# Shaping a nanobody against a response regulator receiver protein

This site on a bacterial response regulator receiver protein mixes greasy helical side chains with acidic ones. A binder has to cover the former without stranding the latter away from water or a polar partner.

Target sequence: MHPGHVLVVDDDETIREVAQMALQLVGGWRVTTAPSGAEALRLAHMDPPDVILLDVMMPVVDGPSTLVRLRADPVTREVPVVFLTAKFTPGQAHEWSGSGLAGVIAKPFDPMTLADQVARLLERPA

Starting nanobody: QVQLVESGGGLVQPGGSLRLSCAASGRGLGSISPYDAAWFRQAPGQGLEAVATITKGSRSTYYADSVKGRFTISRDNSKNTLYLQMNSLRAEDTAVYYCAAVYIYGRPTRYWGQGTLVTVSS

Predicted complex (target, then binder):
């Protein structure tokens, strides 16, 4: 299996930098980042990642709206998506279950364990 | 490309201190500052554990819960060296310690040192 590729989507530059460090350095993944849902859609179409970490609360096009658009594009339709959210509730997790969402990770996340959390949510071969 | 060499390991008593160094070389100007860097460790019979990380430019540091408050990661750009200051050492800190670094531009590659052994024992 080739090294994995993660696309991190978050409008906060610091979160993108820390996530990139955590996934590349601790996890050994290749990482690309996008500051918005629109950029995420463009990047994911041109260079489909193995997983997208997608911030829920973003201006203009939020995470859930970005997910809908990802699922509408045949190129990205099957790409696993993990939501990043400062506000995690059981009701929201339930609403997203069965939509192809791989999981949810709360913010702030622990950079030392982020890669393990992502790998576990993907149920990838260990 | 970067070559990493750890040093500073050895035998130390519980409660003692040790400072590990990771010298970087093999680059033109020899700077590690544009790299995200980390210390990992592997205890006998265990997997690799990330112990401490420092972002490029030394803007942020992060620690495993098991070492928080006892270990400090730092770097000295003038010496092109990454450090791990290890205080209040415990027997469970016994491991081979590795430094690692990633350059984020282009295709990222994670570079590893050869490791240095730390033994915490009475």
């Amino acid at each position: 299996m080739h090294p994995g590729h993660v696309l991190v989507v978050d409008d906060d530059e610091t979160i993108r930098e820390v996530a990139q460090m955590a996934l590349q350095l601790v996890g050994g993944w290749r990482v690309t980042t996008a500051p918005s849902g629109a950029e995420a859609l463009r990047l994911a179409h041109m260079d489909p990642p193995d997983v997208i970490l997608l911030d829920v609360m973003m201006p203009v096009v939020d995470g859930p709206s970005t997910l809908v658009r990802l699922r509408a594009d045949p190129v990205t339709r099957e790409v696993p998506v993990v939501f990043l959210t400062a506000k995690f509730t059981p009701g929201q997790a339930h609403e997203w279950s069965g939509s192809g969402l791989a999981g949810v990770i709360a913010k702030p996340f622990d950079p030392m364990t982020l890669a393990d959390q992502v790998a576990r949510l993907l149920e990838r071969p260990a | 490309q970067v070559q990493l060499v750890e040093s500073g390991g050895g035998l130390v008593q519980p409660g003692g201190s040790l400072r590990l160094s990771c010298a970087a070389s093999g680059r033109g100007l020899g700077s590690i500052s544009p790299y995200d860097a980390a210390w990992f460790r592997q205890a006998p019979g265990q997997g690799l554990e990330a112990v401490a990380t420092i972002t490029k430019g030394s803007r942020s540091t992060y620690y495993a819960d098991s070492v928080k408050g006892r270990f400090t990661i730092s770097r000295d750009n003038s010496k092109n060296t990454l450090y791990l200051q290890m205080n209040s050492l415990r027997a469970e800190d016994t491991a081979v310690y590795y430094c690692a670094a990633v350059y984020i531009y282009g295709r990222p590659t994670r570079y590893w040192g050869q490791g240095t052994l730390v033994t915490v024992s009475s």

All structures and changes in binding here are computed, not measured. Residues are numbered sequentially along each chain, not by an antibody scheme. Each variant is built from and compared with the reference, the best design so far.

## The surface around target Met21 and Leu25

Does mutating the binder's alanine 38 to valine and arginine 110 to glycine weaken binding? Yes, predicted binding drops sharply. In the reference, both residues rest against target Leu25, and Arg110 hydrogen-bonds to the backbone of target Leu25 and Val26. Glycine has no side chain to do this, but the variant yields no reliable pose, and either mutation could be responsible.

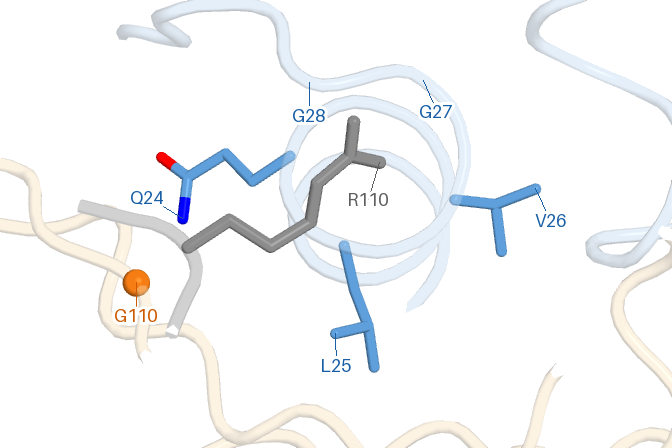
Arginine 110 to glycine, overlaid on the reference pose near target Leu25 and Val26, with the old side chain gray, the new orange and the target blue. Only one of the repeated predictions is pictured each time, with dashes for its possible hydrogen bonds; the text goes by what most predictions agree on, which may be fewer bonds.

Would a variant with alanine 38 to arginine and proline 108 to serine bind more weakly or more strongly? Far more weakly, the prediction says, and without a settled pose. Arginine may be too large and polar for alanine's place against target Leu25, while serine replaces a ring that lies against target Gln24 and Arg30.

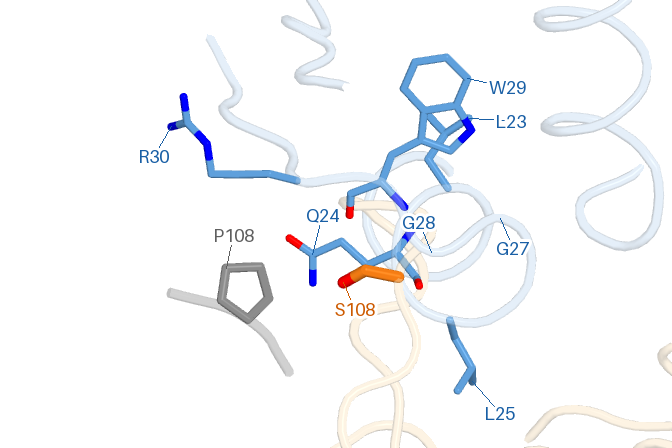
Proline 108 to serine, overlaid on the reference pose near target Gln24 and Arg30.

What would you expect from aspartate 36 to asparagine with alanine 100 to leucine? Expect much weaker binding. Binder Asp36 lies against target Met21, and Ala100 grazes target Leu25. Lost charge or added bulk could matter, but the variant's placement is too uncertain to say.

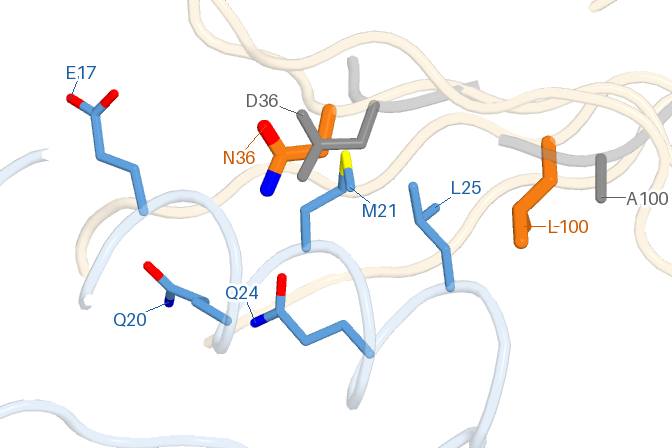
Aspartate 36 to asparagine and alanine 100 to leucine, near target Met21 and Leu25.

How do alanine 100 to valine and arginine 110 to lysine alter the interaction? The computed interaction is greatly diminished, with no dependable pose. Valine adds a branch near target Leu25. Lysine keeps the charge but may miss the hydrogen bonds that arginine offers the target backbone.

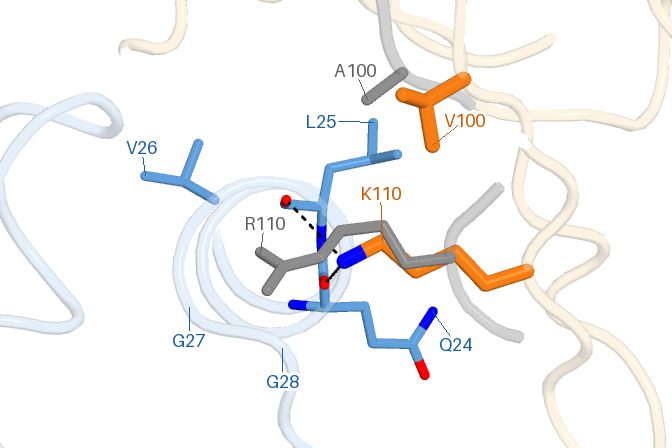
Alanine 100 to valine and arginine 110 to lysine, near target Leu25 and Val26.

Do aspartate 36 to phenylalanine and proline 108 to tyrosine weaken binding? Yes, the predicted loss is large. Aromatic rings may not fit where the smaller residues meet target Met21, Gln24 and Arg30, though no trustworthy pose confirms this.

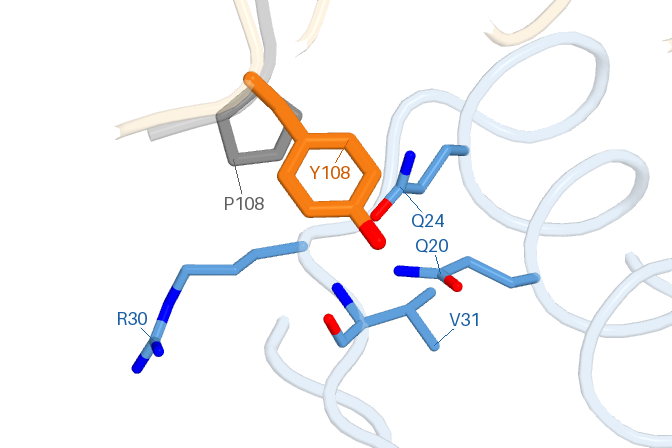
Proline 108 to tyrosine, overlaid on the reference pose near target Gln24 and Arg30.

Would aspartate 36 to valine with valine 102 to asparagine make binding weaker or stronger? Much weaker in the model, which cannot place the variant reliably. Binder Val102 covers target Gln24 and Leu25, and a polar amide is plausibly a poorer partner for leucine. Losing binder Asp36 beside target Met21 may also contribute.

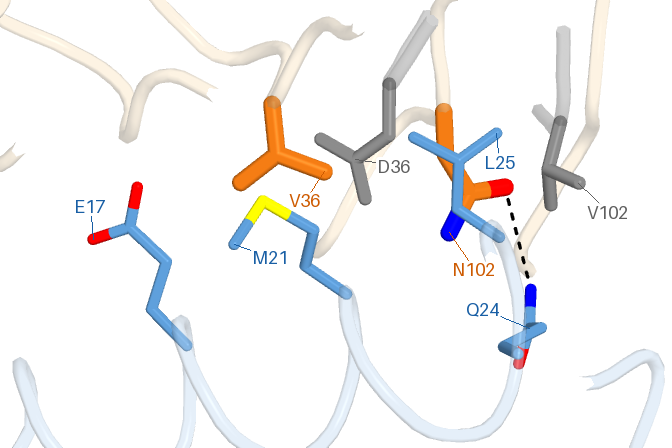
Aspartate 36 to valine and valine 102 to asparagine, near target Met21, Gln24 and Leu25.

## CDR2 and the acidic edge

What should follow from glycine 57 to lysine with arginine 59 to glycine? Stronger binding is predicted, and this variant becomes the reference. Binder Arg59 gives up its salt bridge to target Glu17, while position 57, previously without a stable contact, forms one to target Glu13. Target Glu17 gains backbone hydrogen bonds with binder Lys57 and Ser58 and packing from Thr55, though it now lies near the binder's acidic Asp36. Binder Pro108 leaves target Arg30. Together the mutations seem to seat the loop better against the glutamates.

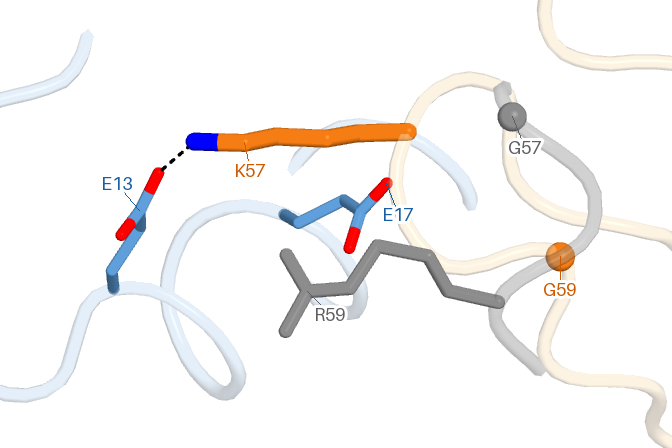
Glycine 57 to lysine and arginine 59 to glycine near target Glu13 and Glu17, with the old binder overlaid on the new pose.

What do serine 58 to lysine and arginine 110 to threonine do to the interaction? It is predicted to be severely diminished, and no clear pose emerges. Binder Ser58 hydrogen-bonds to target Glu17, and Arg110 to the backbone of target Leu25, so separate polar anchors may be disturbed at once.

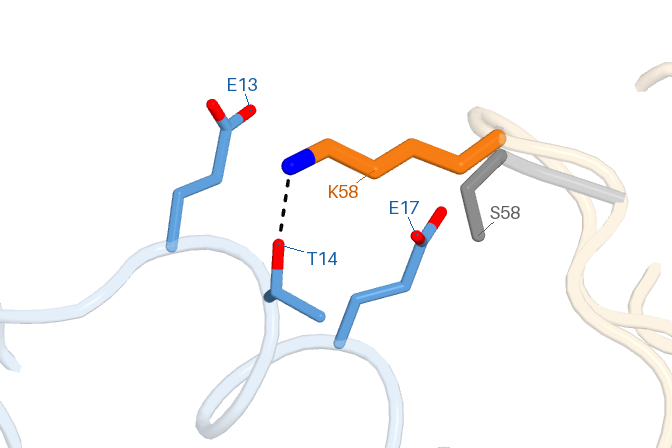
Serine 58 to lysine, near target Glu13, Thr14 and Glu17.

Does serine 58 to tryptophan with alanine 101 to phenylalanine weaken binding? Yes, by a wide predicted margin. Binder Trp58 keeps the hydrogen bonds to target Glu17 and adds packing against it and Glu13, while Phe101, like alanine, only brushes target Leu25. These contacts do not explain the loss.

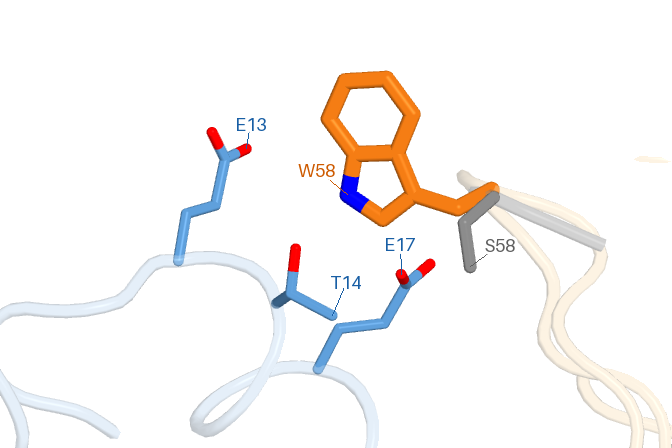
Serine 58 to tryptophan, near target Glu13, Thr14 and Glu17.

Would a variant with tyrosine 62 to aspartate and arginine 110 to lysine bind less tightly or more? Far less tightly, by prediction, with no credible pose. Binder Tyr62 spans target Val18, Met21, Pro111 and Met112, a nonpolar patch that should suit a short carboxylate poorly. Lysine may again be an inadequate substitute beside target Leu25.

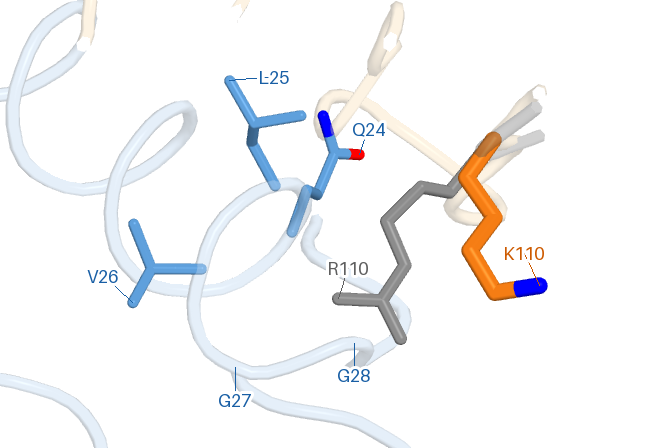
Arginine 110 to lysine, overlaid on the reference pose near target Leu25 and Val26.

What would you expect from lysine 56 to glycine alone? Expect stronger binding, and the mutation is carried forward. Both residues merely skim target Glu17, although binder Pro108 regains contact with target Arg30. Glycine may ease the backbone into a shape that suits the neighboring binder residues Lys57 and Ser58.

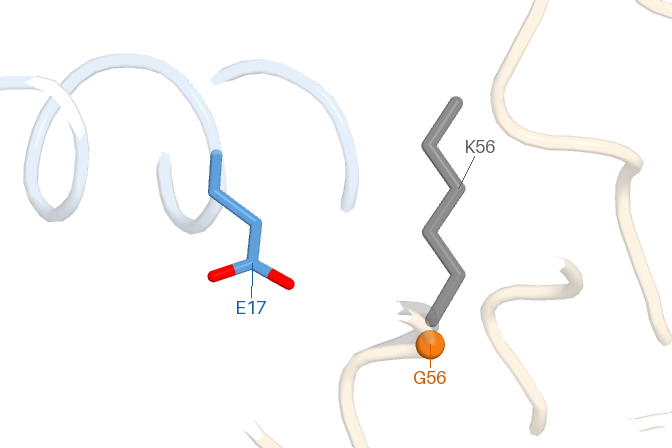
Lysine 56 to glycine, near target Glu17.

## CDR1 and CDR3 beside target Gln24 and Leu25

How does alanine 37 to methionine alter the interaction? It leaves the modelled interaction about the same, and the reference stands. Either residue hardly reaches target Leu25, so the longer side chain apparently adds no useful surface.

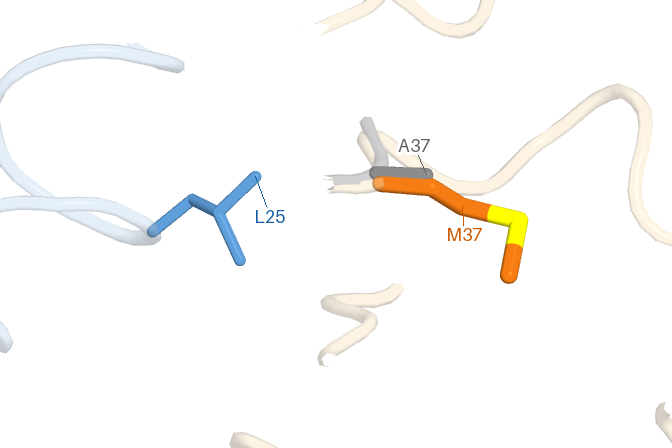
Alanine 37 to methionine, near target Leu25.

Do arginine 107 to aspartate and proline 108 to glycine weaken binding? No, they strengthen predicted binding, and both enter the reference. Position 107 has no lasting target contact before or after. Binder Gly108 loses proline's packing on target Gln24 and Arg30, only grazing the former, while Lys57 gains packing on target Glu17. A more flexible loop or a more favorable charge near target Arg30 could help, but the mutations are not tested separately.

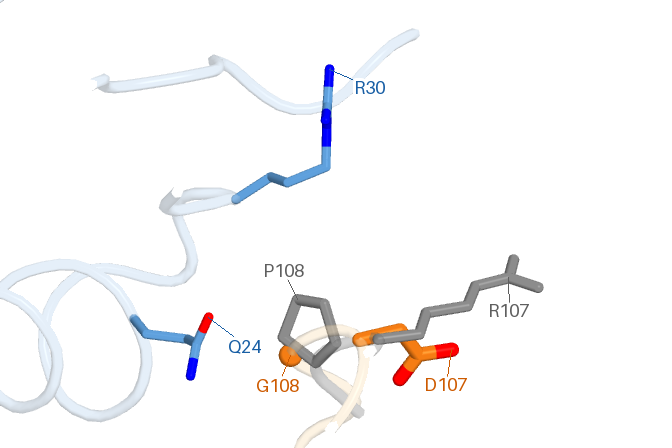
Arginine 107 to aspartate and proline 108 to glycine, with target Gln24 and Arg30.

## The nonpolar center

Would alanine 37 to aspartate with threonine 53 to tyrosine give weaker binding or stronger? Much weaker, as computed. Binder Tyr53 keeps threonine's contacts with target Met21 and Met112 and extends to Val26 and Pro111, and binder Ile104 gains a backbone hydrogen bond to target Gln20. However, binder Ala50, Lys57 and Tyr62 lose packing on target Val26, Glu17 and Met112, respectively, suggesting that the ring displaces its neighbors. Binder Asp37 scarcely meets target Leu25, but its charge could unsettle the nanobody itself.

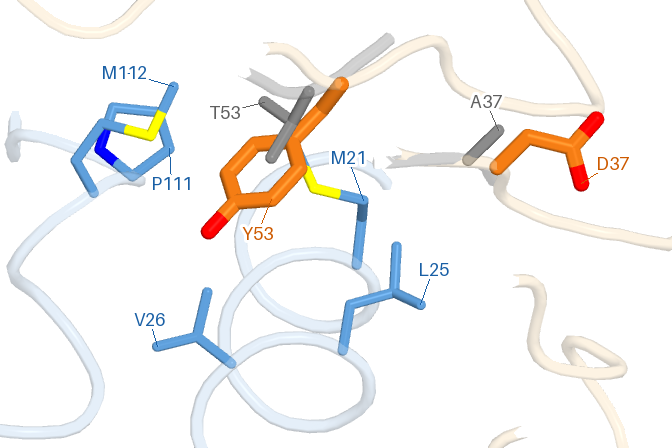
Alanine 37 to aspartate and threonine 53 to tyrosine, near target Met21, Leu25, Val26, Pro111 and Met112.

What should come of alanine 37 to methionine with tyrosine 62 to isoleucine? Weaker binding is expected. Binder Ile62 holds target Val18, Pro111 and Met112 but loses Met21, while binder Met37 stays marginal. Elsewhere, binder Asp36 and Asp65 no longer lie close to target acids, Asp36 meets target Leu25, and Ile104 gains a backbone hydrogen bond to target Gln20, all without compensating. Since Met37 alone is neutral in the previous reference, the missing ring is the likelier cause.

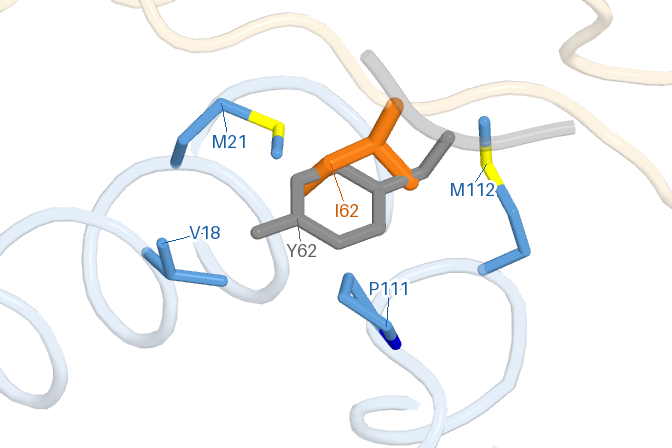
Tyrosine 62 to isoleucine, near target Val18, Met21, Pro111 and Met112.

How does alanine 37 to methionine alone affect the present reference? The predicted interaction is essentially unaltered, and the mutation is not kept. Contact with target Leu25 remains faint. This supports attributing the preceding loss to binder position 62.

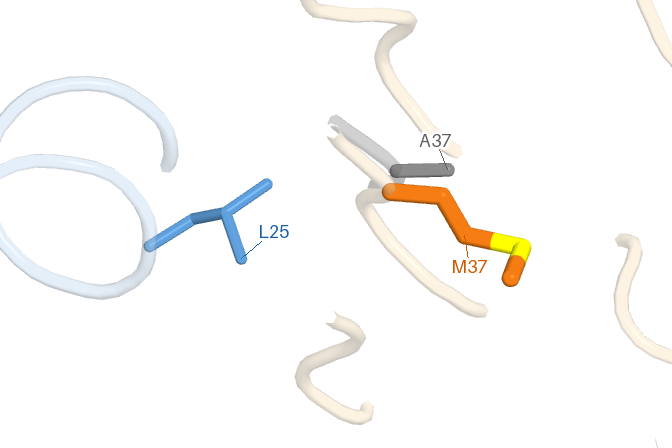
Alanine 37 to methionine, beside target Leu25.

Do alanine 38 to valine and alanine 100 to isoleucine weaken binding? Yes, computed binding falls steeply. Binder Val38 still lies against target Leu25, Ile100 now packs there too, and Asp36 is no longer close to target Glu17. The contacts offer no explanation, but every variant enlarging either alanine fares badly, which suggests limited room.

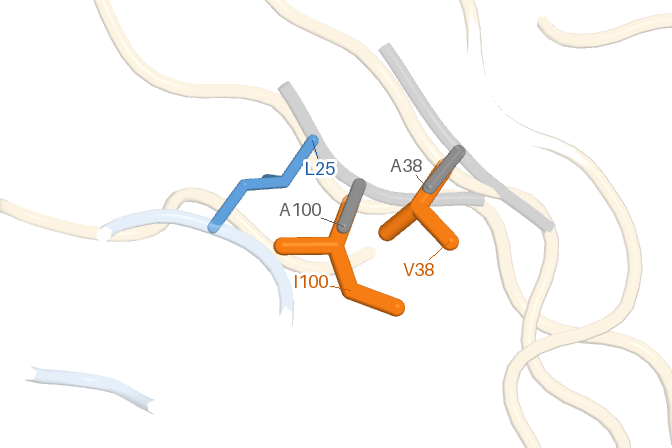
Alanine 38 to valine and alanine 100 to isoleucine, near target Leu25.

## The whole interface

The best design combines lysine 56 to glycine, glycine 57 to lysine, arginine 59 to glycine, arginine 107 to aspartate and proline 108 to glycine. Its predicted binding is far better than the starting nanobody's, and its interface is modelled with confidence.

Final sequence: QVQLVESGGGLVQPGGSLRLSCAASGRGLGSISPYDAAWFRQAPGQGLEAVATITGKSGSTYYADSVKGRFTISRDNSKNTLYLQMNSLRAEDTAVYYCAAVYIYGDGTRYWGQGTLVTVSS

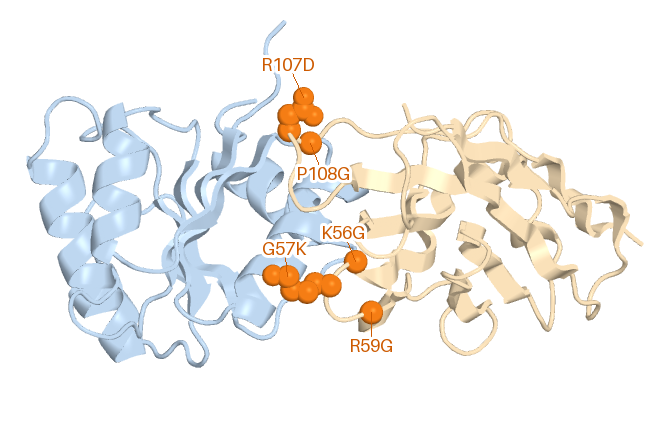
The final complex, with the target pale blue, the binder pale orange and side chains that differ from the start as orange spheres.

The predictions favor a close fit over the target's nonpolar center. The binder's aromatic Tyr62 and compact Thr53 cover target Met21 and Met112, its Phe40 and Ala50 meet target Val26, and its Ala38 and Val102 meet target Leu25. At the edges, they favor binder Arg110 bonding to the target backbone, and a glycine-flanked Lys57 and Ser58 that join Thr55 in engaging the target's Glu13 and Glu17. Binder Asp36 is worth keeping despite the nearby acid, since every variant replacing it fares badly.

They disfavor added bulk at binder positions 38, 53, 58 and 100, and the loss of Tyr62 or Arg110. Most of these cautions rest on paired mutations, so they apply more firmly to the combinations than to any single residue.